Interviewer: Our target is a bacterial YbhB/YbcL family Raf kinase inhibitor-like protein: METLTISSPGFSHGEAIPSRHTCDGDDTSPAIVIAKVPQATQSLALVMDDPDAPMGDWVHWVVWNIPPQTREIPEHGLPPKAVQGKNDWHRNSYGGPCPPSGTHRYFFRVYALDTVLKLGSSTTKGDLERAMQGHVLGKGELMGTYKRR

The starting binder is a nanobody, numbered sequentially along its chain: QVQLVESGGGLVQAGDSLRVSCAGSGFTFSLYDLGWFRQAPGKEREFVASIRIDGTINYADSVRGRFTISRDNAESMMYLQMNSLKPEDTAVYYCAALDVNPGSRRRRANKFYWGQGTQVTVSS

Computed backbone of the complex, before any changes:
């Protein structure tokens, strides 16, 4: 299992996510920089979630079939062919941090896969994880925090 | 507007079962994620269980295997079946609803709606 390097120009690991990426601002996805992708990679997948949410893990973003050569997912966008699944607001989109109270941790996880996935628009995090089983060549993680203003 | 009313609380003995209910009105029940929370005297309100519009269920570790959450969208009811009750389960139980309208473009209201609560008391 290889380790990908995941970063964002908007915040460092363990630091606050800028408010423009949250419900207190424009609610737009941050840019995600991906390095050390294994040579055999056929696609990338991304999951963002909040383990500190009051009703349990809260899924903010589900993405798959990111082209394997991708080195940056652009702010407020996705590379060609990438597909979004259902977040826990039941939308096929990014939903930014919006904690009801306190400081929450938000994990962006990127997976390098040895295959391209065939999944429908109703795909959740659980569905994606099941489809990735046996196909993960590497993974990486970026964590940011947010507290409502 | 959104209204949630809990019922079915009471005094029971340790080891007993109890079912609490939550009736919803003023909204389309099937478009809301639902949950149960509880608050014991002197403690913060804590998560118990949730059931999402797609049927995904989560439980707090302290109740997993003993409690069962369910929803009946046709009757606008949510239930919590509580088995093998312990004195530590004594609390006011609150139902909660989260607006997750799939067609909404506005996500500003990451807001919970709460009922008034029903008391559950488990004596040893």
């Amino acid at each position: 299992m290889e380790t990908l390097t995941i970063s964002s120009p908007g915040f460092s690991h363990g630091e606050a996510i800028p408010s423009r990426h949250t419900c207190d601002g424009d609610d737009t996805s941050p840019a995600i920089v991906i390095a050390k992708v294994p040579q055999a990679t056929q696609s990338l997948a991304l999951v963002m979630d909040d383990p500190d949410a009051p009703m349990g893990d809260w899924v903010h973003w589900v993405v798959w079939n990111i082209p394997p050569q991708t080195r940056e997912i652009p702010e407020h966008g996705l590379p060609p062919k990438a597909v979004q699944g259902k977040n826990d607001w039941h939308r096929n989109s990014y939903g930014g941090p919006c904690p009801p109270s306190g400081t929450h941790r938000y994990f962006f996880r990127v997976y390098a896969l040895d295959t391209v996935l065939k999944l429908g628009s109703s795909t959740t995090k659980g569905d994606l994880e099941r489809a990735m089983q046996g196909h993960v060549l590497g993974k990486g993680e970026l964590m940011g925090t947010y507290k409502r203003r | 507007q959104v209204q949630l009313v809990e019922s079915g609380g009471g005094l029971v003995q340790a080891g007993d079962s109890l079912r609490v209910s939550c009736a919803g009105s003023g909204f389309t029940f099937s478009l809301y994620d639902l949950g149960w929370f509880r608050q014991a005297p002197g403690k913060e309100r804590e998560f118990v269980a949730s059931i999402r519009i797609d049927g995904t269920i989560n439980y707090a570790d302290s109740v997993r295997g003993r409690f069962t959450i369910s929803r009946d969208n046709a009757e606008s009811m949510m239930y919590l079946q509580m088995n093998s009750l312990k004195p530590e389960d004594t609390a006011v139980y609150y139902c909660a609803a989260l607006d997750v309208n799939p067609g909404s473009r506005r996500r500003r209201a990451n807001k919970f709606y709460w009922g008034q609560g029903t008391q559950v008391t488990v004596s040893s």

How does it sit?

Designer: All structures and binding outcomes here are computed, not measured. The nanobody's framework residues F37 and F47, S50 in CDR2 and F112 in CDR3 gather around the target's loop residue M55. Also in CDR2, R52 forms a salt bridge with target D88. From CDR3, L98 rests on target W58, V100 lies against target W89 and H90, and R107 pairs with target D27.

Interviewer: The first trial is R108->Y, in CDR3. Is that a predicted gain, loss or wash?

Designer: A loss. Arginine only grazes target C98, and tyrosine finds no lasting contact. So small a change in contacts doesn't explain the drop.

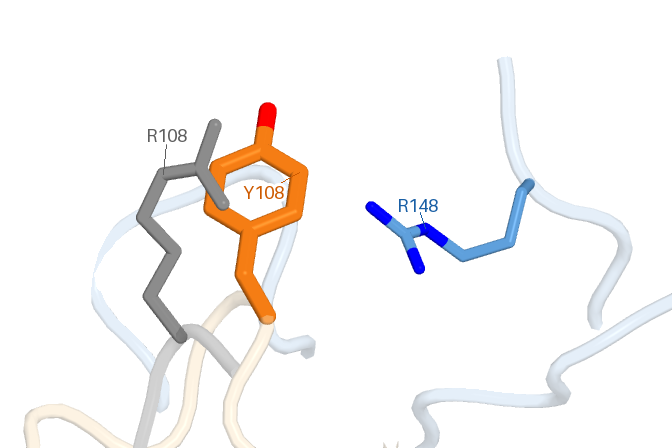
R108->Y near target R148, with the old side chain gray, the new one orange and target residues blue. Throughout, dashed lines are the polar contacts of just the one model drawn; a bond that most other predictions lack is treated as absent in the text.

Interviewer: Should R107->E, next door, count as a downgrade from the baseline, our best design so far?

Designer: No, it is predicted to be a lateral move. Arginine pairs with target D27, lies against W89, G95 and G96, and hydrogen-bonds to the G96 backbone. Glutamate keeps none of this, so the contacts leave the tolerance unexplained.

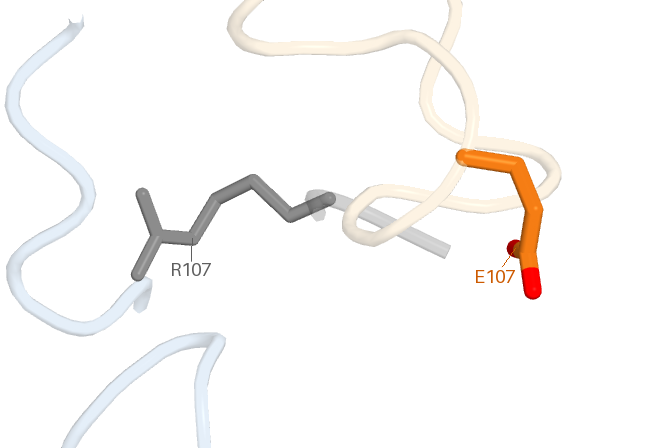
R107->E, with the old binder laid onto the new pose and no target residue close enough to draw.

Interviewer: Would L98->E, in CDR3, be expected to bind worse than the baseline?

Designer: No, better, and it is carried forward. Leucine touches target W58, while glutamate reaches both W58 and M55, perhaps using its carbon stem for packing. Binder R52 also gains a hydrogen bond to the target's G56 backbone, though its packing on D88 goes, as does binder I53's on target H90.

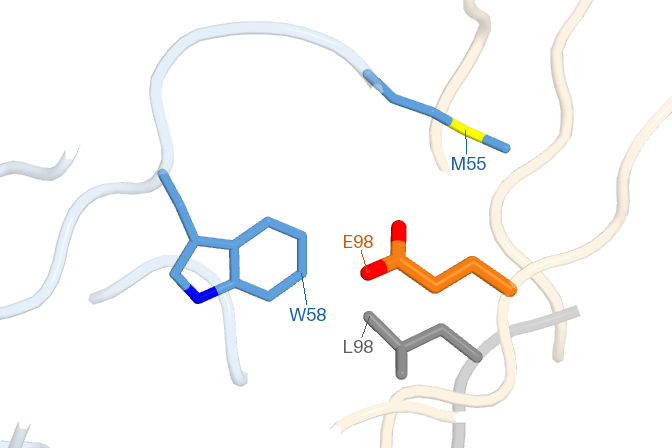
L98->E with target M55 and W58.

Interviewer: A quick check on F112->G in CDR3: gain, loss or wash?

Designer: A large predicted loss. The phenylalanine ring covers target P54, M55 and P100. With glycine, the complex can't be modelled with confidence, which suggests that covering this nonpolar patch helps seat the nanobody.

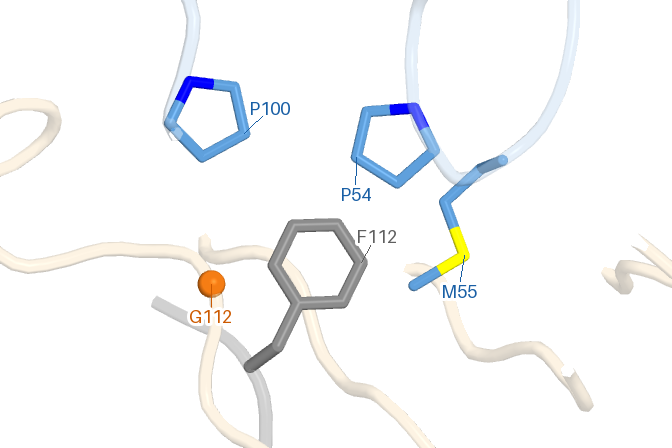
F112->G with target P54, M55 and P100.

Interviewer: Is S50->R, in CDR2, a downgrade?

Designer: Yes, predicted binding is far worse. Serine nestles against target M55 and hydrogen-bonds to its backbone, whereas arginine keeps only the packing. Binder I53 regains target H90, but binder F47 loses M55, and binder R52 loses W58 and its G56 bond. The long side chain probably crowds a tight spot.

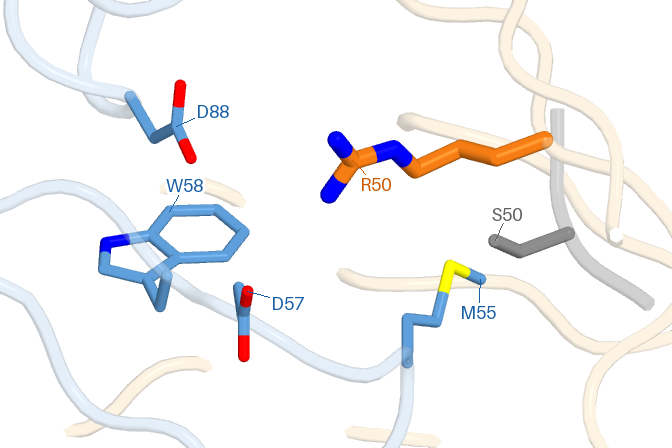
S50->R with target M55, D57, W58 and D88.

Interviewer: Should D54->T, also in CDR2, bind worse than the baseline?

Designer: No, about the same in the prediction. Aspartate has no stable contact and threonine merely brushes target H90, so little seems at stake. D54 stays.

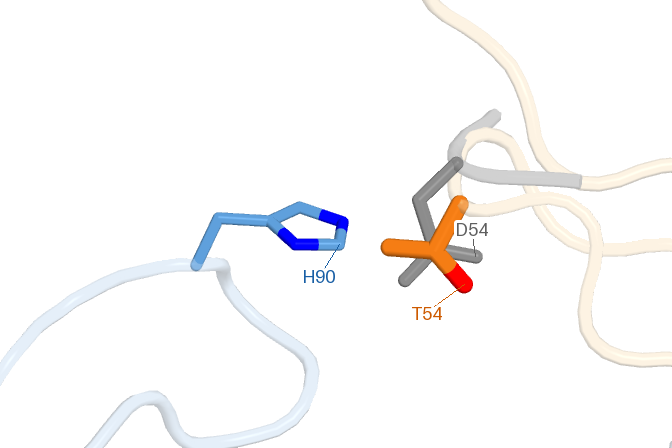
D54->T with target H90.

Interviewer: What about R52->F: gain, loss or wash?

Designer: A predicted wash. Arginine bonds to the target's G56 and D57 backbone, leans on W58 and pairs with D88. Phenylalanine packs against M55 and W58, while binder N58 picks up a hydrogen bond to the M55 backbone. These new contacts may offset the lost ones. R52 stays.

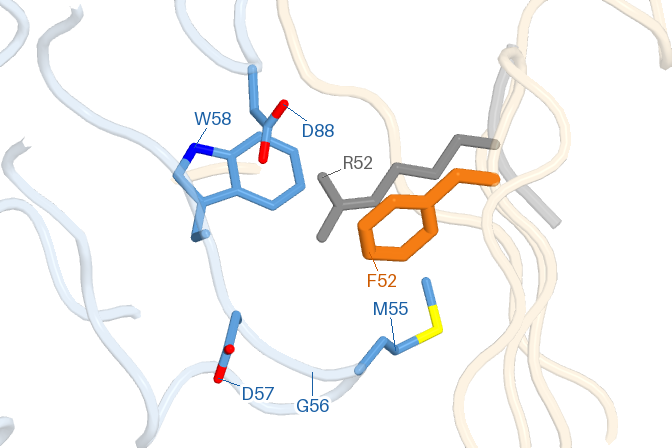
R52->F with target M55, G56, D57, W58 and D88.

Interviewer: Would you call T56->R, in CDR2, a downgrade?

Designer: No, a predicted upgrade, and it joins E98 in the baseline. Threonine has no regular partner, but arginine reaches target D88 and forms a salt bridge. Its length and positive charge seem well matched to that acidic loop residue. Binder R52 also gains a hydrogen bond to the target's M55 backbone.

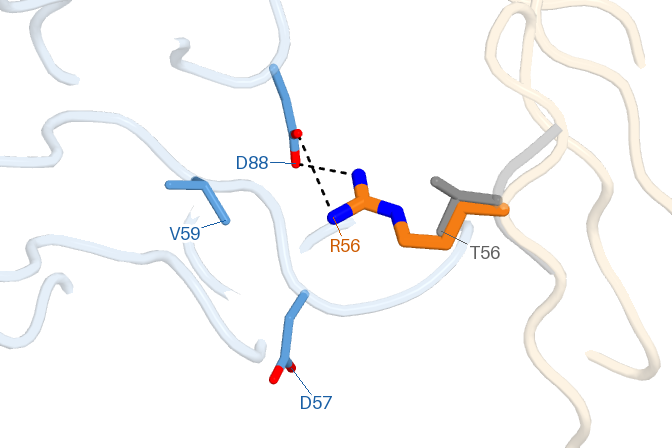
T56->R with target D57, V59 and D88.

Interviewer: Is D33->N, in CDR1, expected to weaken binding?

Designer: No, it should bind better, so we keep it. Both side chains only skim target M55 and W58, so the contacts don't explain the gain. Removing a negative charge near those nonpolar residues may help, but that is a guess.

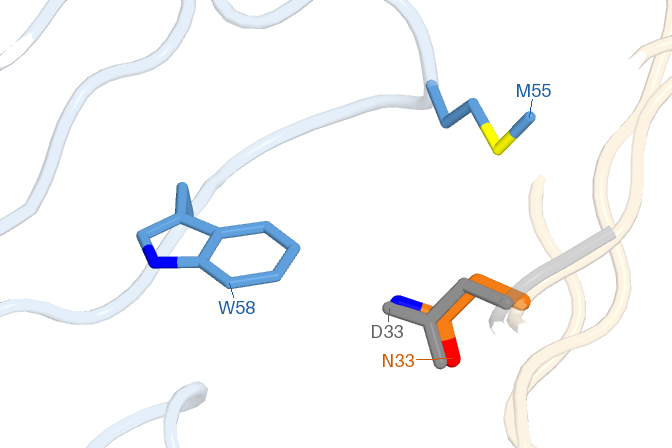
D33->N with target M55 and W58.

Interviewer: Now R52->F on this updated baseline. Gain, loss or wash?

Designer: Again a predicted wash, and arginine remains. Phenylalanine trades the D88 salt bridge and the bonds to the target's M55, G56 and D57 backbone for packing on M55 and W58. The position apparently accepts either polar bonding or an aromatic face.

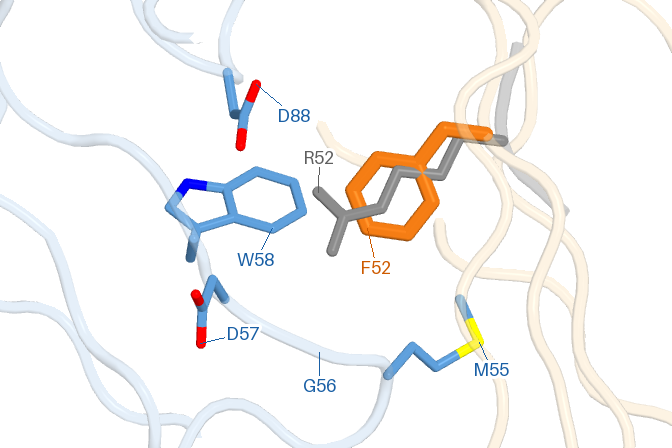
R52->F on the updated baseline, with target M55, G56, D57, W58 and D88.

Interviewer: Does A109->P, in CDR3, amount to a downgrade?

Designer: No, a sideways step in the prediction. Alanine touches target P100, and proline extends that to C98 and R148. The broader contact brings no clear benefit, so A109 stays.

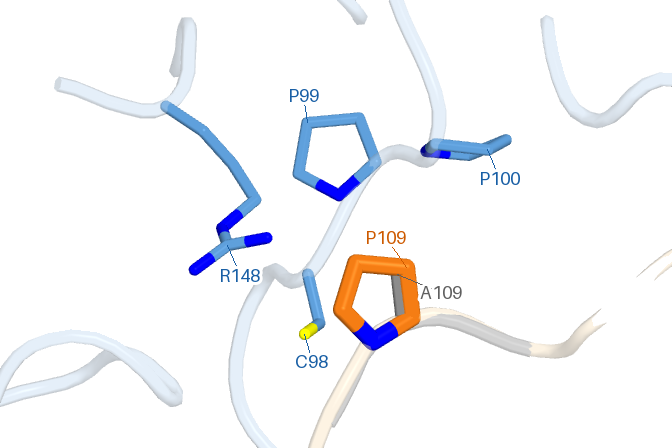
A109->P with target C98, P99, P100 and R148.

Interviewer: Should S50->M bind worse than the baseline?

Designer: Yes, it is predicted to. Methionine still touches target M55 but cannot make serine's hydrogen bond to the backbone. Binder R52 loses its bonds to target M55 and G56, although binder N101 gains one to target R91. With both arginine and methionine faring worse, I infer that this spot suits a small hydrogen-bonding residue.

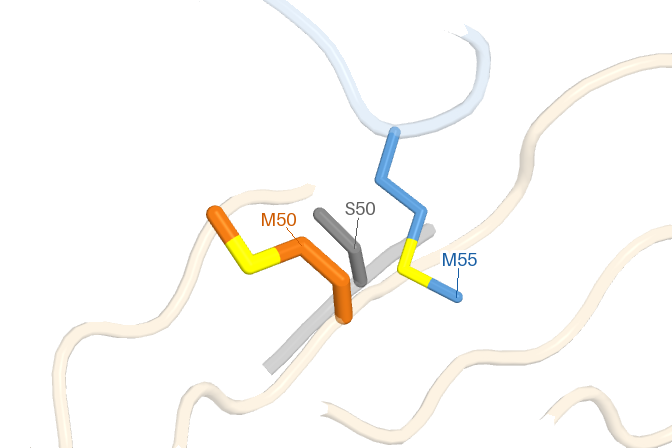
S50->M with target M55.

Interviewer: And R56->A: gain, loss or wash?

Designer: A predicted loss. Alanine can't reach the target, so the salt bridge to D88 disappears, along with binder R52's bonds to the target's M55 and G56 backbone. That fits the earlier comparison with threonine: arginine seems to contribute directly and may also steady its neighbor.

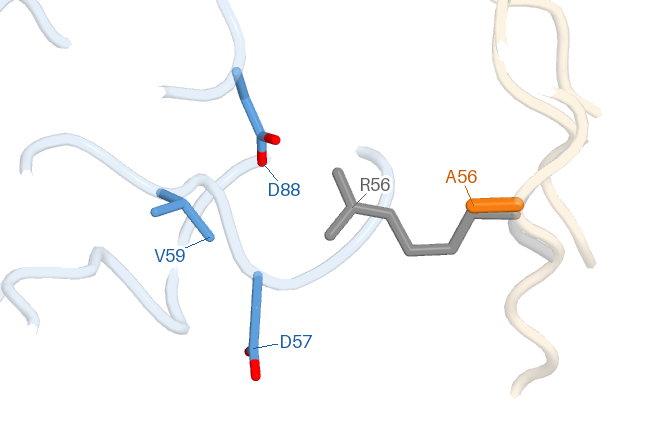
R56->A with target D57, V59 and D88.

Interviewer: Is V100->I, in CDR3, a step down?

Designer: No, a predicted step up, and it enters the baseline. By this stage valine rests only on target W58. Isoleucine, one carbon larger, touches both W58 and W89, plausibly filling the space by these tryptophans better. Binder N101 also gains a hydrogen bond to target R91.

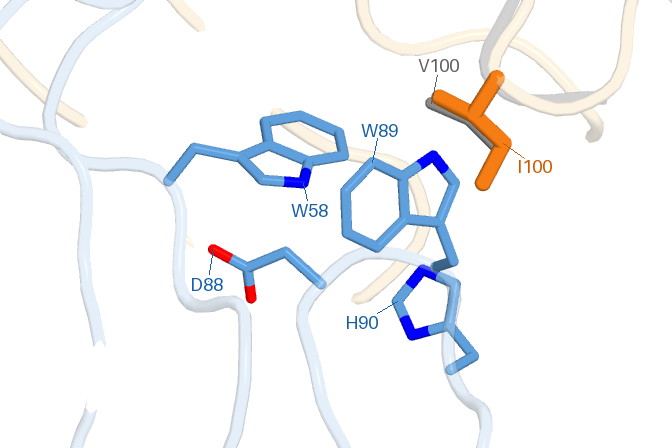
V100->I with target W58, D88, W89 and H90.

Interviewer: From there, would I100->T be expected to bind worse?

Designer: Yes, worse. Threonine keeps target W58 but loses W89. Binder D54's contact with target H90 goes too, as does binder N101's bond to R91. Threonine is valine-sized and more polar, so both comparisons point to the value of isoleucine's extra nonpolar reach.

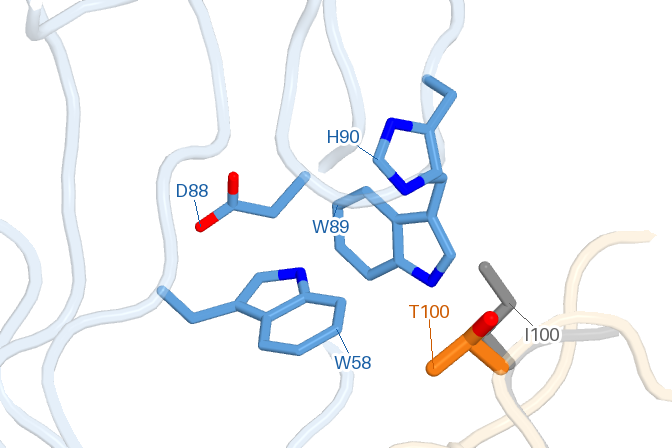
I100->T with target W58, D88, W89 and H90.

Interviewer: How does F112->Y come out: gain, loss or wash?

Designer: A predicted wash, so F112 stays. Tyrosine covers the same target residues, P54, M55 and P100, and binder N110 adds contact with target W58. Set beside glycine, this suggests that the ring matters and an added hydroxyl is tolerated.

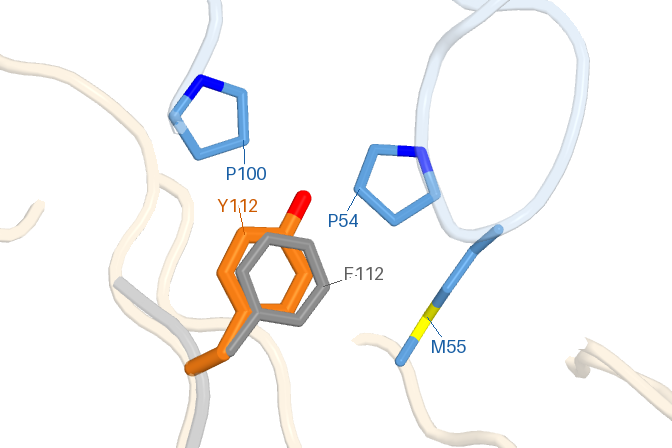
F112->Y with target P54, M55 and P100.

Interviewer: Should we consider N101->D, in CDR3, a downgrade?

Designer: No, it is predicted to be level, and N101 is retained. Asparagine hydrogen-bonds to target R91, while aspartate hardly meets it despite their opposite charges. That bond therefore seems dispensable.

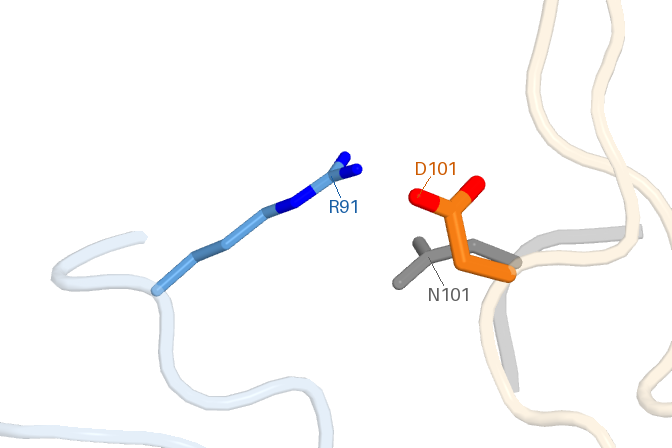
N101->D with target R91.

Interviewer: Would N58->V, in CDR2, bind worse than the baseline?

Designer: No, about the same is expected, so it isn't adopted. Either side chain only glances off target M55, and although binder R52 gains packing on target W58, that makes no evident difference.

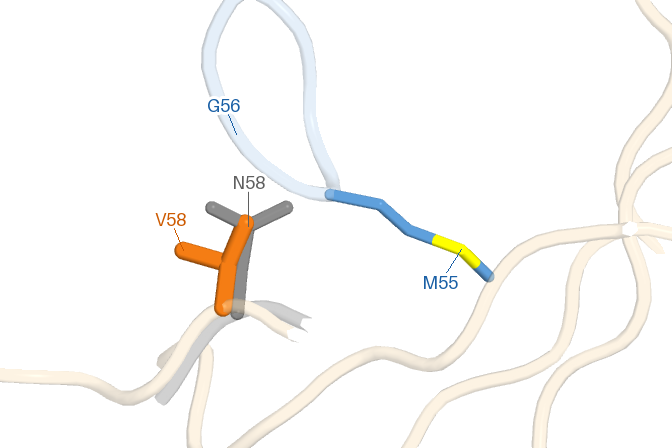
N58->V with target M55 and G56.

Interviewer: Which design is best overall?

Designer: The one carrying the substitutions D33->N, T56->R, L98->E and V100->I. It is predicted to bind far better than the start, with a confidently modelled interface. Its sequence is: QVQLVESGGGLVQAGDSLRVSCAGSGFTFSLYNLGWFRQAPGKEREFVASIRIDGRINYADSVRGRFTISRDNAESMMYLQMNSLKPEDTAVYYCAAEDINPGSRRRRANKFYWGQGTQVTVSS

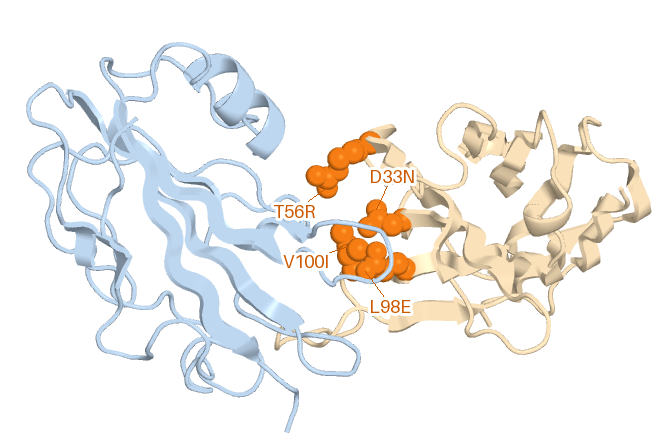
The final complex, with the target pale blue, the binder pale orange and side chains that differ from the start as orange spheres.

Interviewer: So what does this target want from a binder?

Designer: The predictions favor a close fit around target M55. Alongside framework F37 and F47, that means a small hydrogen-bonding serine at binder position 50 and an aromatic ring at 112, which also covers target P54 and P100. They favor glutamate over leucine at 98, against target M55 and W58, and isoleucine at 100 to span target W58 and W89. They also favor arginine at 56 to reach target D88, and neutral asparagine over aspartate at 33.

Binder position 52 takes arginine or phenylalanine, and the substitutions tried at 54, 58, 101, 107 and 109 change little, so a visible contact isn't necessarily an essential one. For predicted binding, avoid long side chains at 50, glycine at 112, short side chains at 56, threonine at 100 and tyrosine at 108.